Side-chain choices in a minibinder against FwdD-2

A lysine reaches out from a loop of the target, subunit D of formylmethanofuran dehydrogenase (FwdD-2), placing a positive charge beside a patch of hydrophobic residues. An 84-residue helical minibinder is modelled across both.

Target sequence: MAKSFILITGRTTKQGRTIHLGKQAKDYIDEVSALEMNPADMEALQVKEGDRVRLRTDHGSSVVRCKKGTVPPGLLFIAYGQFVNALVGPDTQGTGMPNTKGIEVEVEKDDSG

Starting binder sequence: MTNEERFRRHFERYLRNHSARAALEWLIGTVGMLAKNDEKNGREYRRLYRRAKRLGKRYKNDPEKLREIFYETMEELLYIMFHQ

This is the structural model for those sequences.
Amino acid sequence: MAKSFILITGRTTKQGRTIHLGKQAKDYIDEVSALEMNPADMEALQVKEGDRVRLRTDHGSSVVRCKKGTVPPGLLFIAYGQFVNALVGPDTQGTGMPNTKGIEVEVEKDDSG
Amino acid sequence: MTNEERFRRHFERYLRNHSARAALEWLIGTVGMLAKNDEKNGREYRRLYRRAKRLGKRYKNDPEKLREIFYETMEELLYIMFHQ
């Protein structure tokens, strides 16, 4: 069952500390693939800490792991990285800046695998 | 529609569909989350968080004032997000 959310992204302090290990390093990957969700939204989607979820936009999709967070209901947070890049089109439609904040996404539990 | 306009519409819809107190609490939570997570502007988000929380407490029984605080907080939040 898919639900619509507003995804917020940004560079985190932990991401900054782990980037020197390389963008393929496990600690960096874990940071940029951890999707913070409100516990009530996790319950509504029937997902638990560590479960995979699929995010979808008109430009693509990305599979990330959910993590209980302090985000309010209806909002999501994930550090900016390759998993967010899959959701953003190559087109920067006249704004000239990355449109990685405030992205409308559909979220569903990912049982593939 | 720009992502800033999409985000503003989302916030305003929340205010229309909830009490002024609940909407402001929700918005303050959004600012607090950014204050915790955002490396670049965390200090500015934290300052906004503290101000909005103080004002929300001060005017907790004044829905008209709470709506004013919501709009002021929302505009400052959007500025930090998209223009900092």
């Amino acid at each position: 069952m898919a639900k619509s959310f507003i995804l917020i992204t940004g560079r985190t302090t932990k991401q900054g500390r782990t980037i020197h290990l390389g963008k393929q390093a496990k600690d960096y990957i874990d940071e940029v693939s951890a999707l913070e969700m409100n516990p009530a939204d996790m319950e509504a989607l029937q997902v638990k800490e560590g479960d995979r979820v699929r995010l979808r936009t008109d430009h693509g999709s990305s599979v990330v792991r959910c993590k209980k967070g302090t985000v309010p209901p209806g909002l999501l947070f994930i550090a900016y990285g390759q998993f967010v890049n899959a959701l953003v089109g190559p087109d920067t439609q006249g704004t000239g800046m990355p449109n990685t904040k405030g992205i409308e996404v559909e979220v569903e539990k990912d049982d593939s695998g | 529609m720009t992502n800033e306009e999409r985000f503003r519409r989302h916030f305003e819809r929340y205010l229309r569909n909830h009490s002024a107190r609940a909407a402001l609490e929700w918005l303050i939570g959004t600012v607090g989350m950014l204050a915790k997570n955002d490396e670049k502007n965390g200090r500015e988000y934290r300052r906004l968080y503290r101000r909005a929380k103080r004002l929300g407490k001060r005017y907790k029984n004044d829905p008209e004032k709470l709506r004013e605080i919501f709009y002021e907080t929302m505009e400052e939040l959007l500025y930090i997000m998209f223009h900092q």

All structures here are predicted, and each effect comes from comparing computed interfaces, with nothing measured.

That lysine, the target's Lys101, meets the binder's Asn3, Met81 and Phe82. The binder's first helix covers the target's Ile6 and Ile8, its second helix lies over Val71, Pro72, Leu75 and Phe77, and the following loop runs alongside Arg11, Thr12 and Thr13. This design is the initial running best.

The first mutant has aspartate in place of Phe7, in the first helix, and predicted affinity is essentially unchanged. The ring rests against the target's Ile6, Ile8 and Gly102, whereas aspartate only grazes the surface. Giving up so much hydrophobic contact at no apparent cost suggests that phenylalanine contributes little overall. The starting design stays.

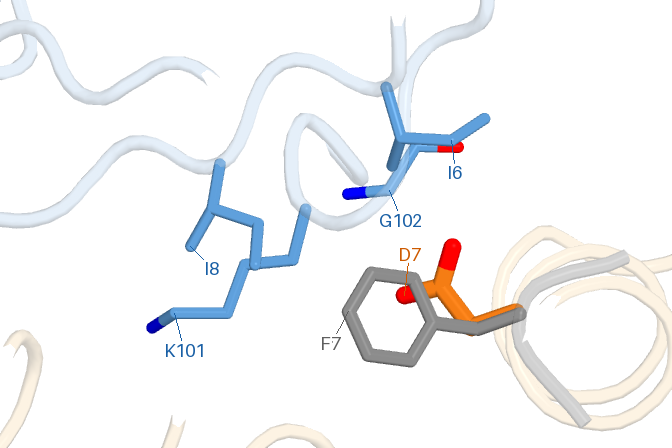
Aspartate (orange) in place of Phe7 (gray), with the target's Ile6, Ile8, Lys101 and Gly102 in blue. Dashes in these pictures mark polar contacts in a single prediction; the text goes by what most predictions agree on, which may be fewer bonds.

Leucine in place of Trp26, in the second helix, also leaves predicted affinity level. Leucine still meets the target's Pro72 but loses Leu75 and the hydrogen bond to the Pro73 backbone. A new salt bridge between the binder's Arg6 and the target's Glu104 may compensate. Tryptophan is retained.

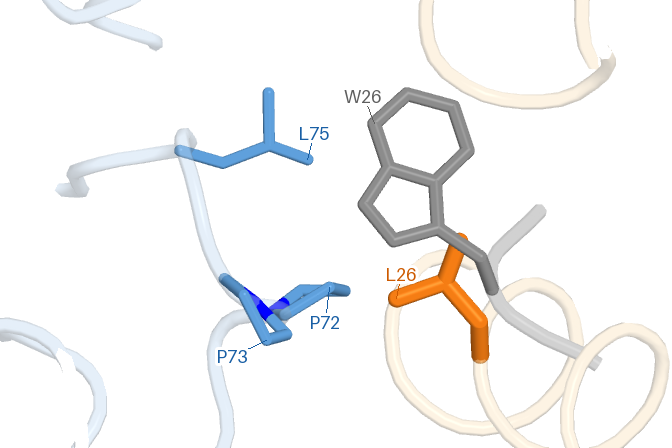
Leucine in place of Trp26, with the target's Pro72, Pro73 and Leu75.

With aspartate in place of Lys40, in the binder's loop, predicted affinity increases. Either residue only brushes the target's Arg11, but a negative charge plausibly suits that neighbor better than a positive one. Elsewhere, the binder's Asp38 gains a salt bridge with the target's Lys101, and its Arg6 hydrogen-bonds to the target's Gly102 backbone. This mutant becomes the running best.

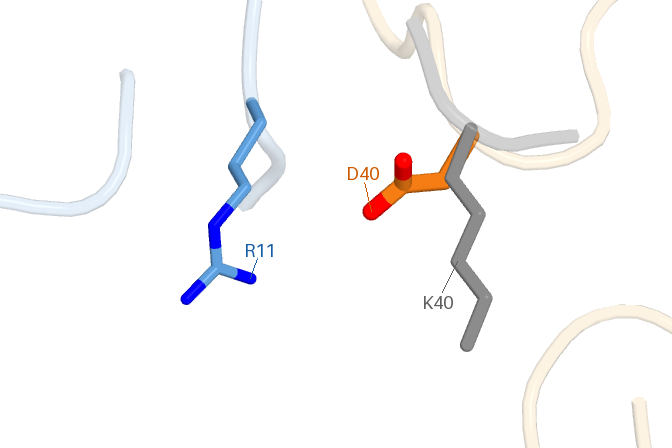
Aspartate in place of Lys40, with the target's Arg11.

Methionine in place of Gly29, in the second helix, increases predicted affinity and is carried forward. Glycine hardly reaches the target's Thr70 and Pro72, while methionine settles against the proline ring. The binder's Asn3 also gains a hydrogen bond to the target's Asn99 backbone. Added nonpolar contact may explain the gain, along with methionine's greater tendency to form helices.

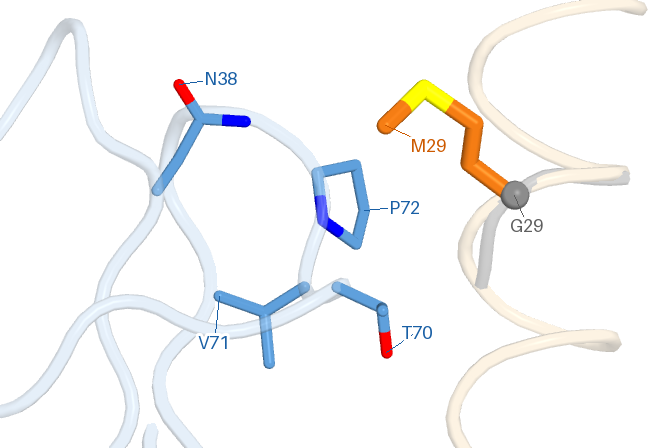
Methionine in place of Gly29, with the target's Thr70, Val71 and Pro72.

Next comes leucine in place of Phe7, and predicted affinity increases sharply. Where phenylalanine touches the target's Ile6, Ile8, Lys101 and Gly102, leucine keeps only Ile6, and the binder's Met81 now reaches Ile8. Perhaps the ring crowds the interface: leucine would relieve that while staying hydrophobic, whereas aspartate sheds bulk and hydrophobicity together. Leu7 joins Met29 and Asp40 in the running best.

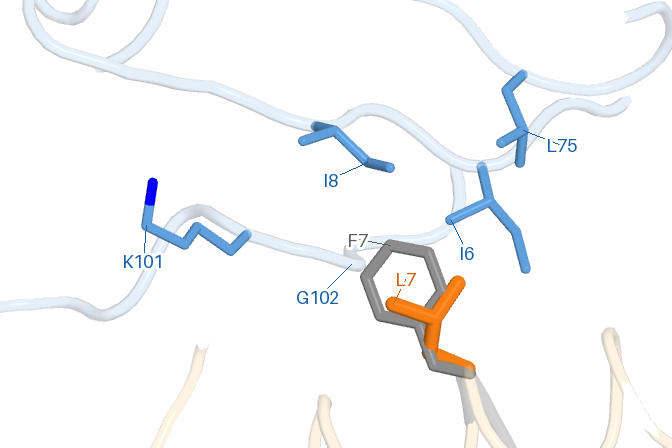
Leucine in place of Phe7, with the target's Ile6, Ile8, Lys101 and Gly102.

Arginine in place of Leu34, in the second helix, decreases predicted affinity. Leucine only skims the target's Ile8. Arginine lies against it and hydrogen-bonds to the Thr9 backbone, but brings its positive charge near Lys101. Repulsion, together with hydrogen bonds lost by the binder's Asn3 and Asn37, probably outweighs the new contacts, and Leu34 stays.

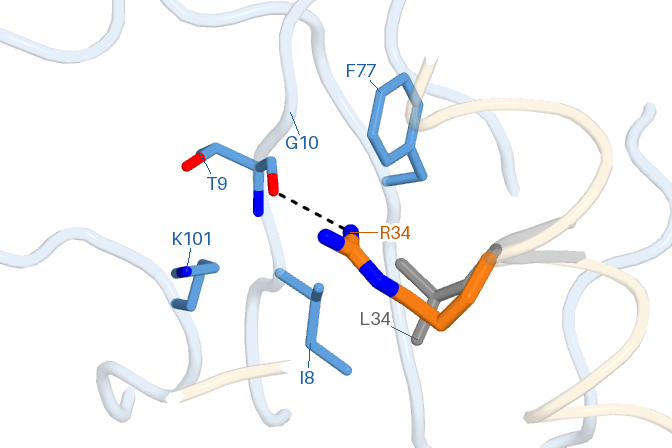
Arginine in place of Leu34, with the target's Ile8, Thr9 and Lys101.

With tyrosine in place of Met33, in the same helix, predicted affinity decreases steeply. Methionine nestles among the target's Thr70, Val71 and Phe77. Tyrosine keeps these neighbors and adds a hydrogen bond to Glu36, but the binder's Asn37 loses its hold on the target's Glu36 and Phe77. The rigid ring may displace Asn37, and the mutation is dropped.

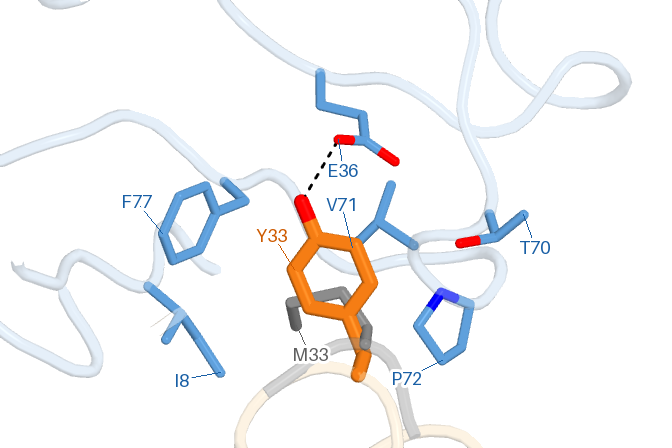
Tyrosine in place of Met33, with the target's Glu36, Thr70, Val71 and Phe77.

Phenylalanine in place of Met33 likewise brings a large decrease in predicted affinity. It adds the target's Glu36 to methionine's contacts, while the binder's Asn37 again loses its bond to that glutamate and Leu7 parts from the target's Ile6. Since phenylalanine has no hydroxyl, the aromatic ring itself is the likely problem. Methionine remains.

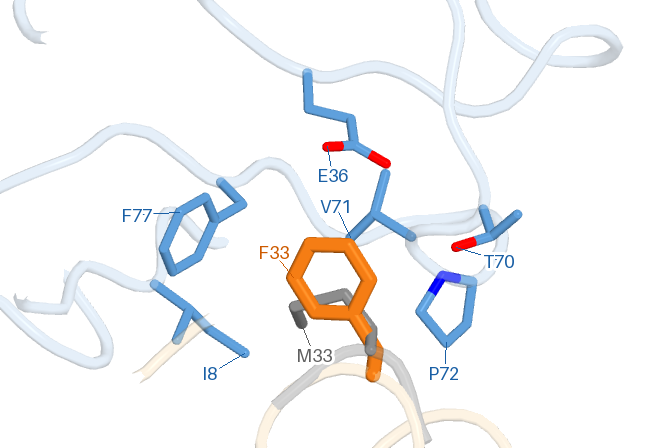
Phenylalanine in place of Met33, with the target's Glu36, Thr70, Val71 and Phe77.

When the second helix carries aspartate in place of Asn37, predicted affinity decreases. Asparagine hydrogen-bonds to the target's Glu36 and leans on Phe77. Aspartate, whose side chain cannot donate that bond, turns to the target's Thr12 and Thr13, bonding with the latter but approaching the negative Glu31. The binder's Asp38 also loses its salt bridge. An amide seems better suited to these acidic surroundings and is kept.

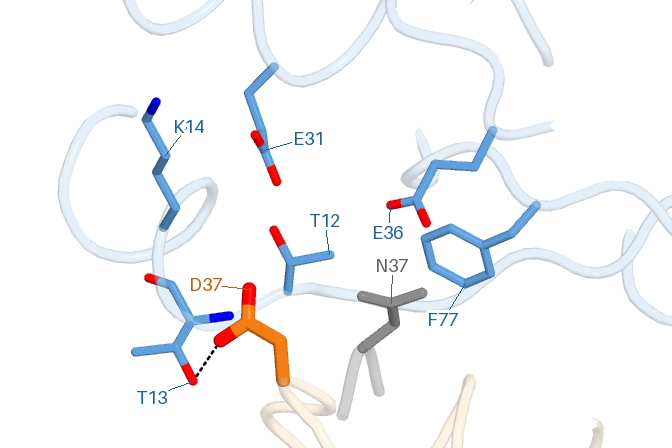
Aspartate in place of Asn37, with the target's Thr12, Thr13, Glu31, Glu36 and Phe77.

Leucine in place of Thr30, also in the second helix, makes little difference to predicted affinity. It preserves threonine's contact with the target's Leu75 and adds Pro72, but the salt bridge from the binder's Asp38 disappears. These effects may cancel, and the running best stands.

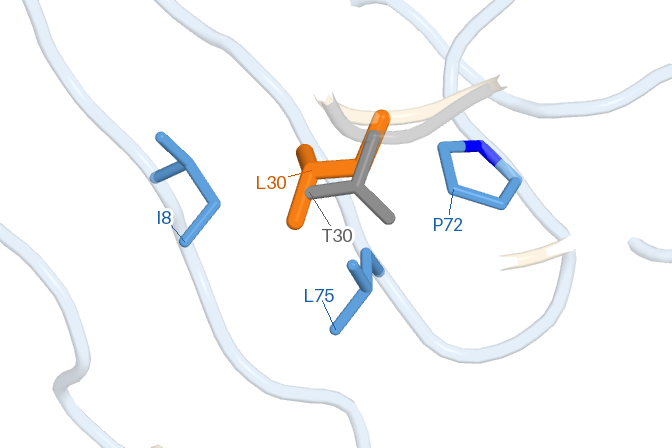
Leucine in place of Thr30, with the target's Pro72 and Leu75.

In the loop, aspartate in place of Glu39 holds predicted affinity steady and is not adopted. Both acids pair backbone to backbone with the target's Arg11 and hydrogen-bond to Thr13, so side-chain length appears to matter little.

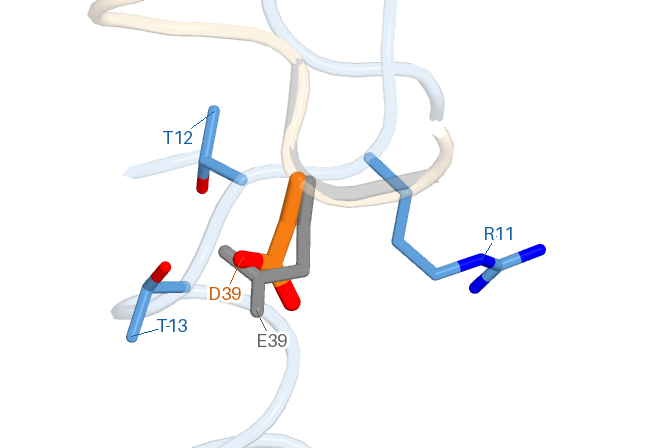
Aspartate in place of Glu39, with the target's Arg11, Thr12 and Thr13.

With glutamine in place of Glu39, predicted affinity is again about the same. The backbone bond to the target's Arg11 survives, while the bond to Thr13 gives way to contact with Arg11 and Thr12. The charge thus looks dispensable, with backbone pairing common to every variant. Glutamate stays.

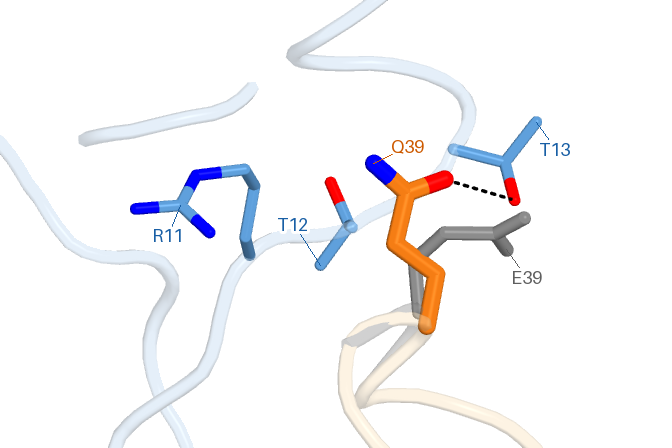
Glutamine in place of Glu39, with the target's Arg11, Thr12 and Thr13.

Histidine in place of Met29 greatly decreases predicted affinity. It gives up methionine's contact with the target's Pro72 and sits against Thr70, hydrogen-bonding to its backbone. A polar bond that must compete with water is probably poor compensation for covering the proline, and Met29 is kept.

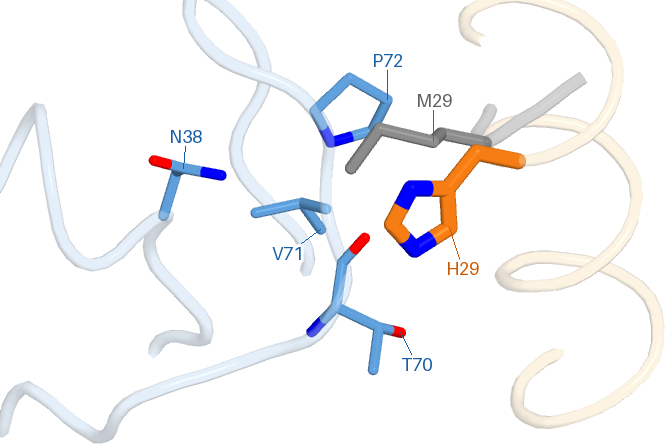
Histidine in place of Met29, with the target's Thr70 and Pro72.

For valine in place of Met33, predicted affinity decreases. The short, branched side chain holds the target's Val71 and Phe77 but misses Thr70, and the binder's Arg6, Leu7 and Met81 lose contacts too. Methionine stays, apparently offering reach that valine lacks and flexibility that the rings lack.

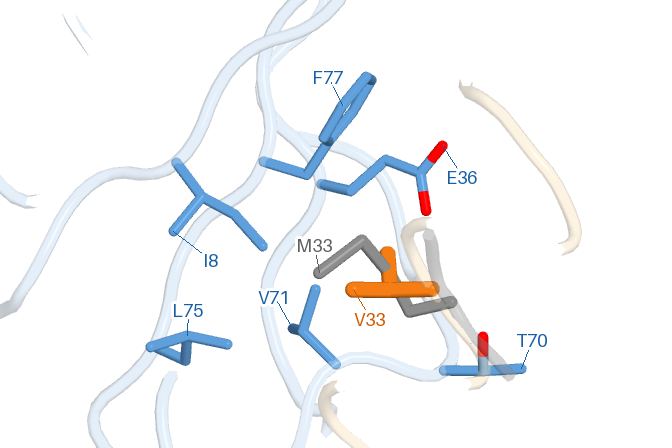
Valine in place of Met33, with the target's Thr70, Val71 and Phe77.

Alanine in place of Arg6, in the first helix, decreases predicted affinity. Arginine hydrogen-bonds to the target's Gly102 backbone and lies along Glu104. Alanine makes no lasting contact, and the neighboring Leu7 slips off the target's Ile6. The long side chain may steady this helix against the target, and it is retained.

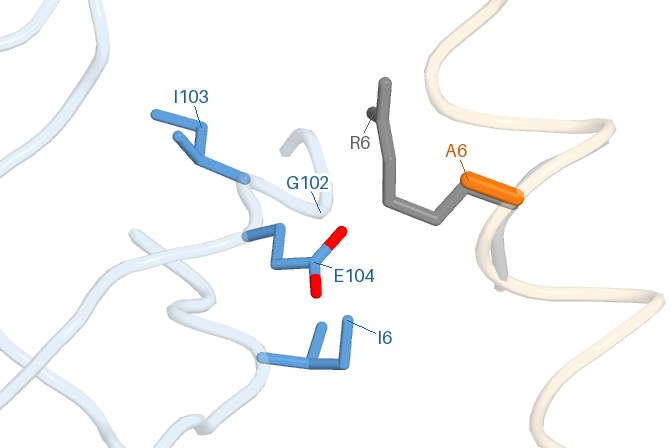
Alanine in place of Arg6, with the target's Ile6, Gly102 and Glu104.

Asparagine in place of His10, a turn further along, produces no appreciable change in predicted affinity. Both side chains rest on the target's Ile6, a contact that seems not to require a ring. The mutation is set aside.

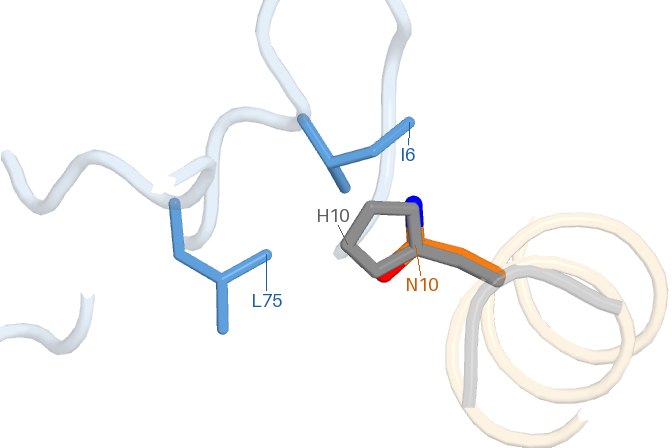
Asparagine in place of His10, with the target's Ile6 and Leu75.

The best design overall has leucine in place of Phe7, methionine in place of Gly29 and aspartate in place of Lys40. Its predicted affinity is far higher than that of the starting design, and its interface is modelled with confidence.

Final binder sequence: MTNEERLRRHFERYLRNHSARAALEWLIMTVGMLAKNDEDNGREYRRLYRRAKRLGKRYKNDPEKLREIFYETMEELLYIMFHQ

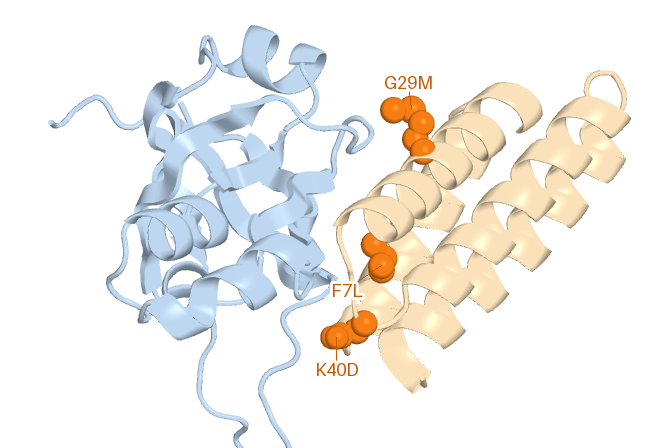
The final complex, with the target in pale blue, the binder in pale orange and side chains that differ from the start as orange spheres.

Against this target, the predictions favor nonaromatic hydrophobic side chains at the most sensitive binder positions: leucine at 7 against the target's Ile6, methionine at 29 over Pro72, and methionine at 33 among Thr70, Val71 and Phe77. Around these, they favor arginine at 6 reaching the target's Gly102, a neutral amide at 37 for Glu36, and an acidic loop, with aspartate at 40 near Arg11 and, in the best model, aspartate at 38 paired with Lys101. Binder positions 10, 26, 30 and 39 touch the target but tolerate the alternatives tried.

The predictions disfavor aromatic rings or the shorter valine at 33, histidine at 29, alanine at 6, a positive charge at 34 and a negative one at 37. Several of these mutants add a hydrogen bond and still lose predicted affinity, so each new contact is best weighed against the charges nearby and the contacts it displaces.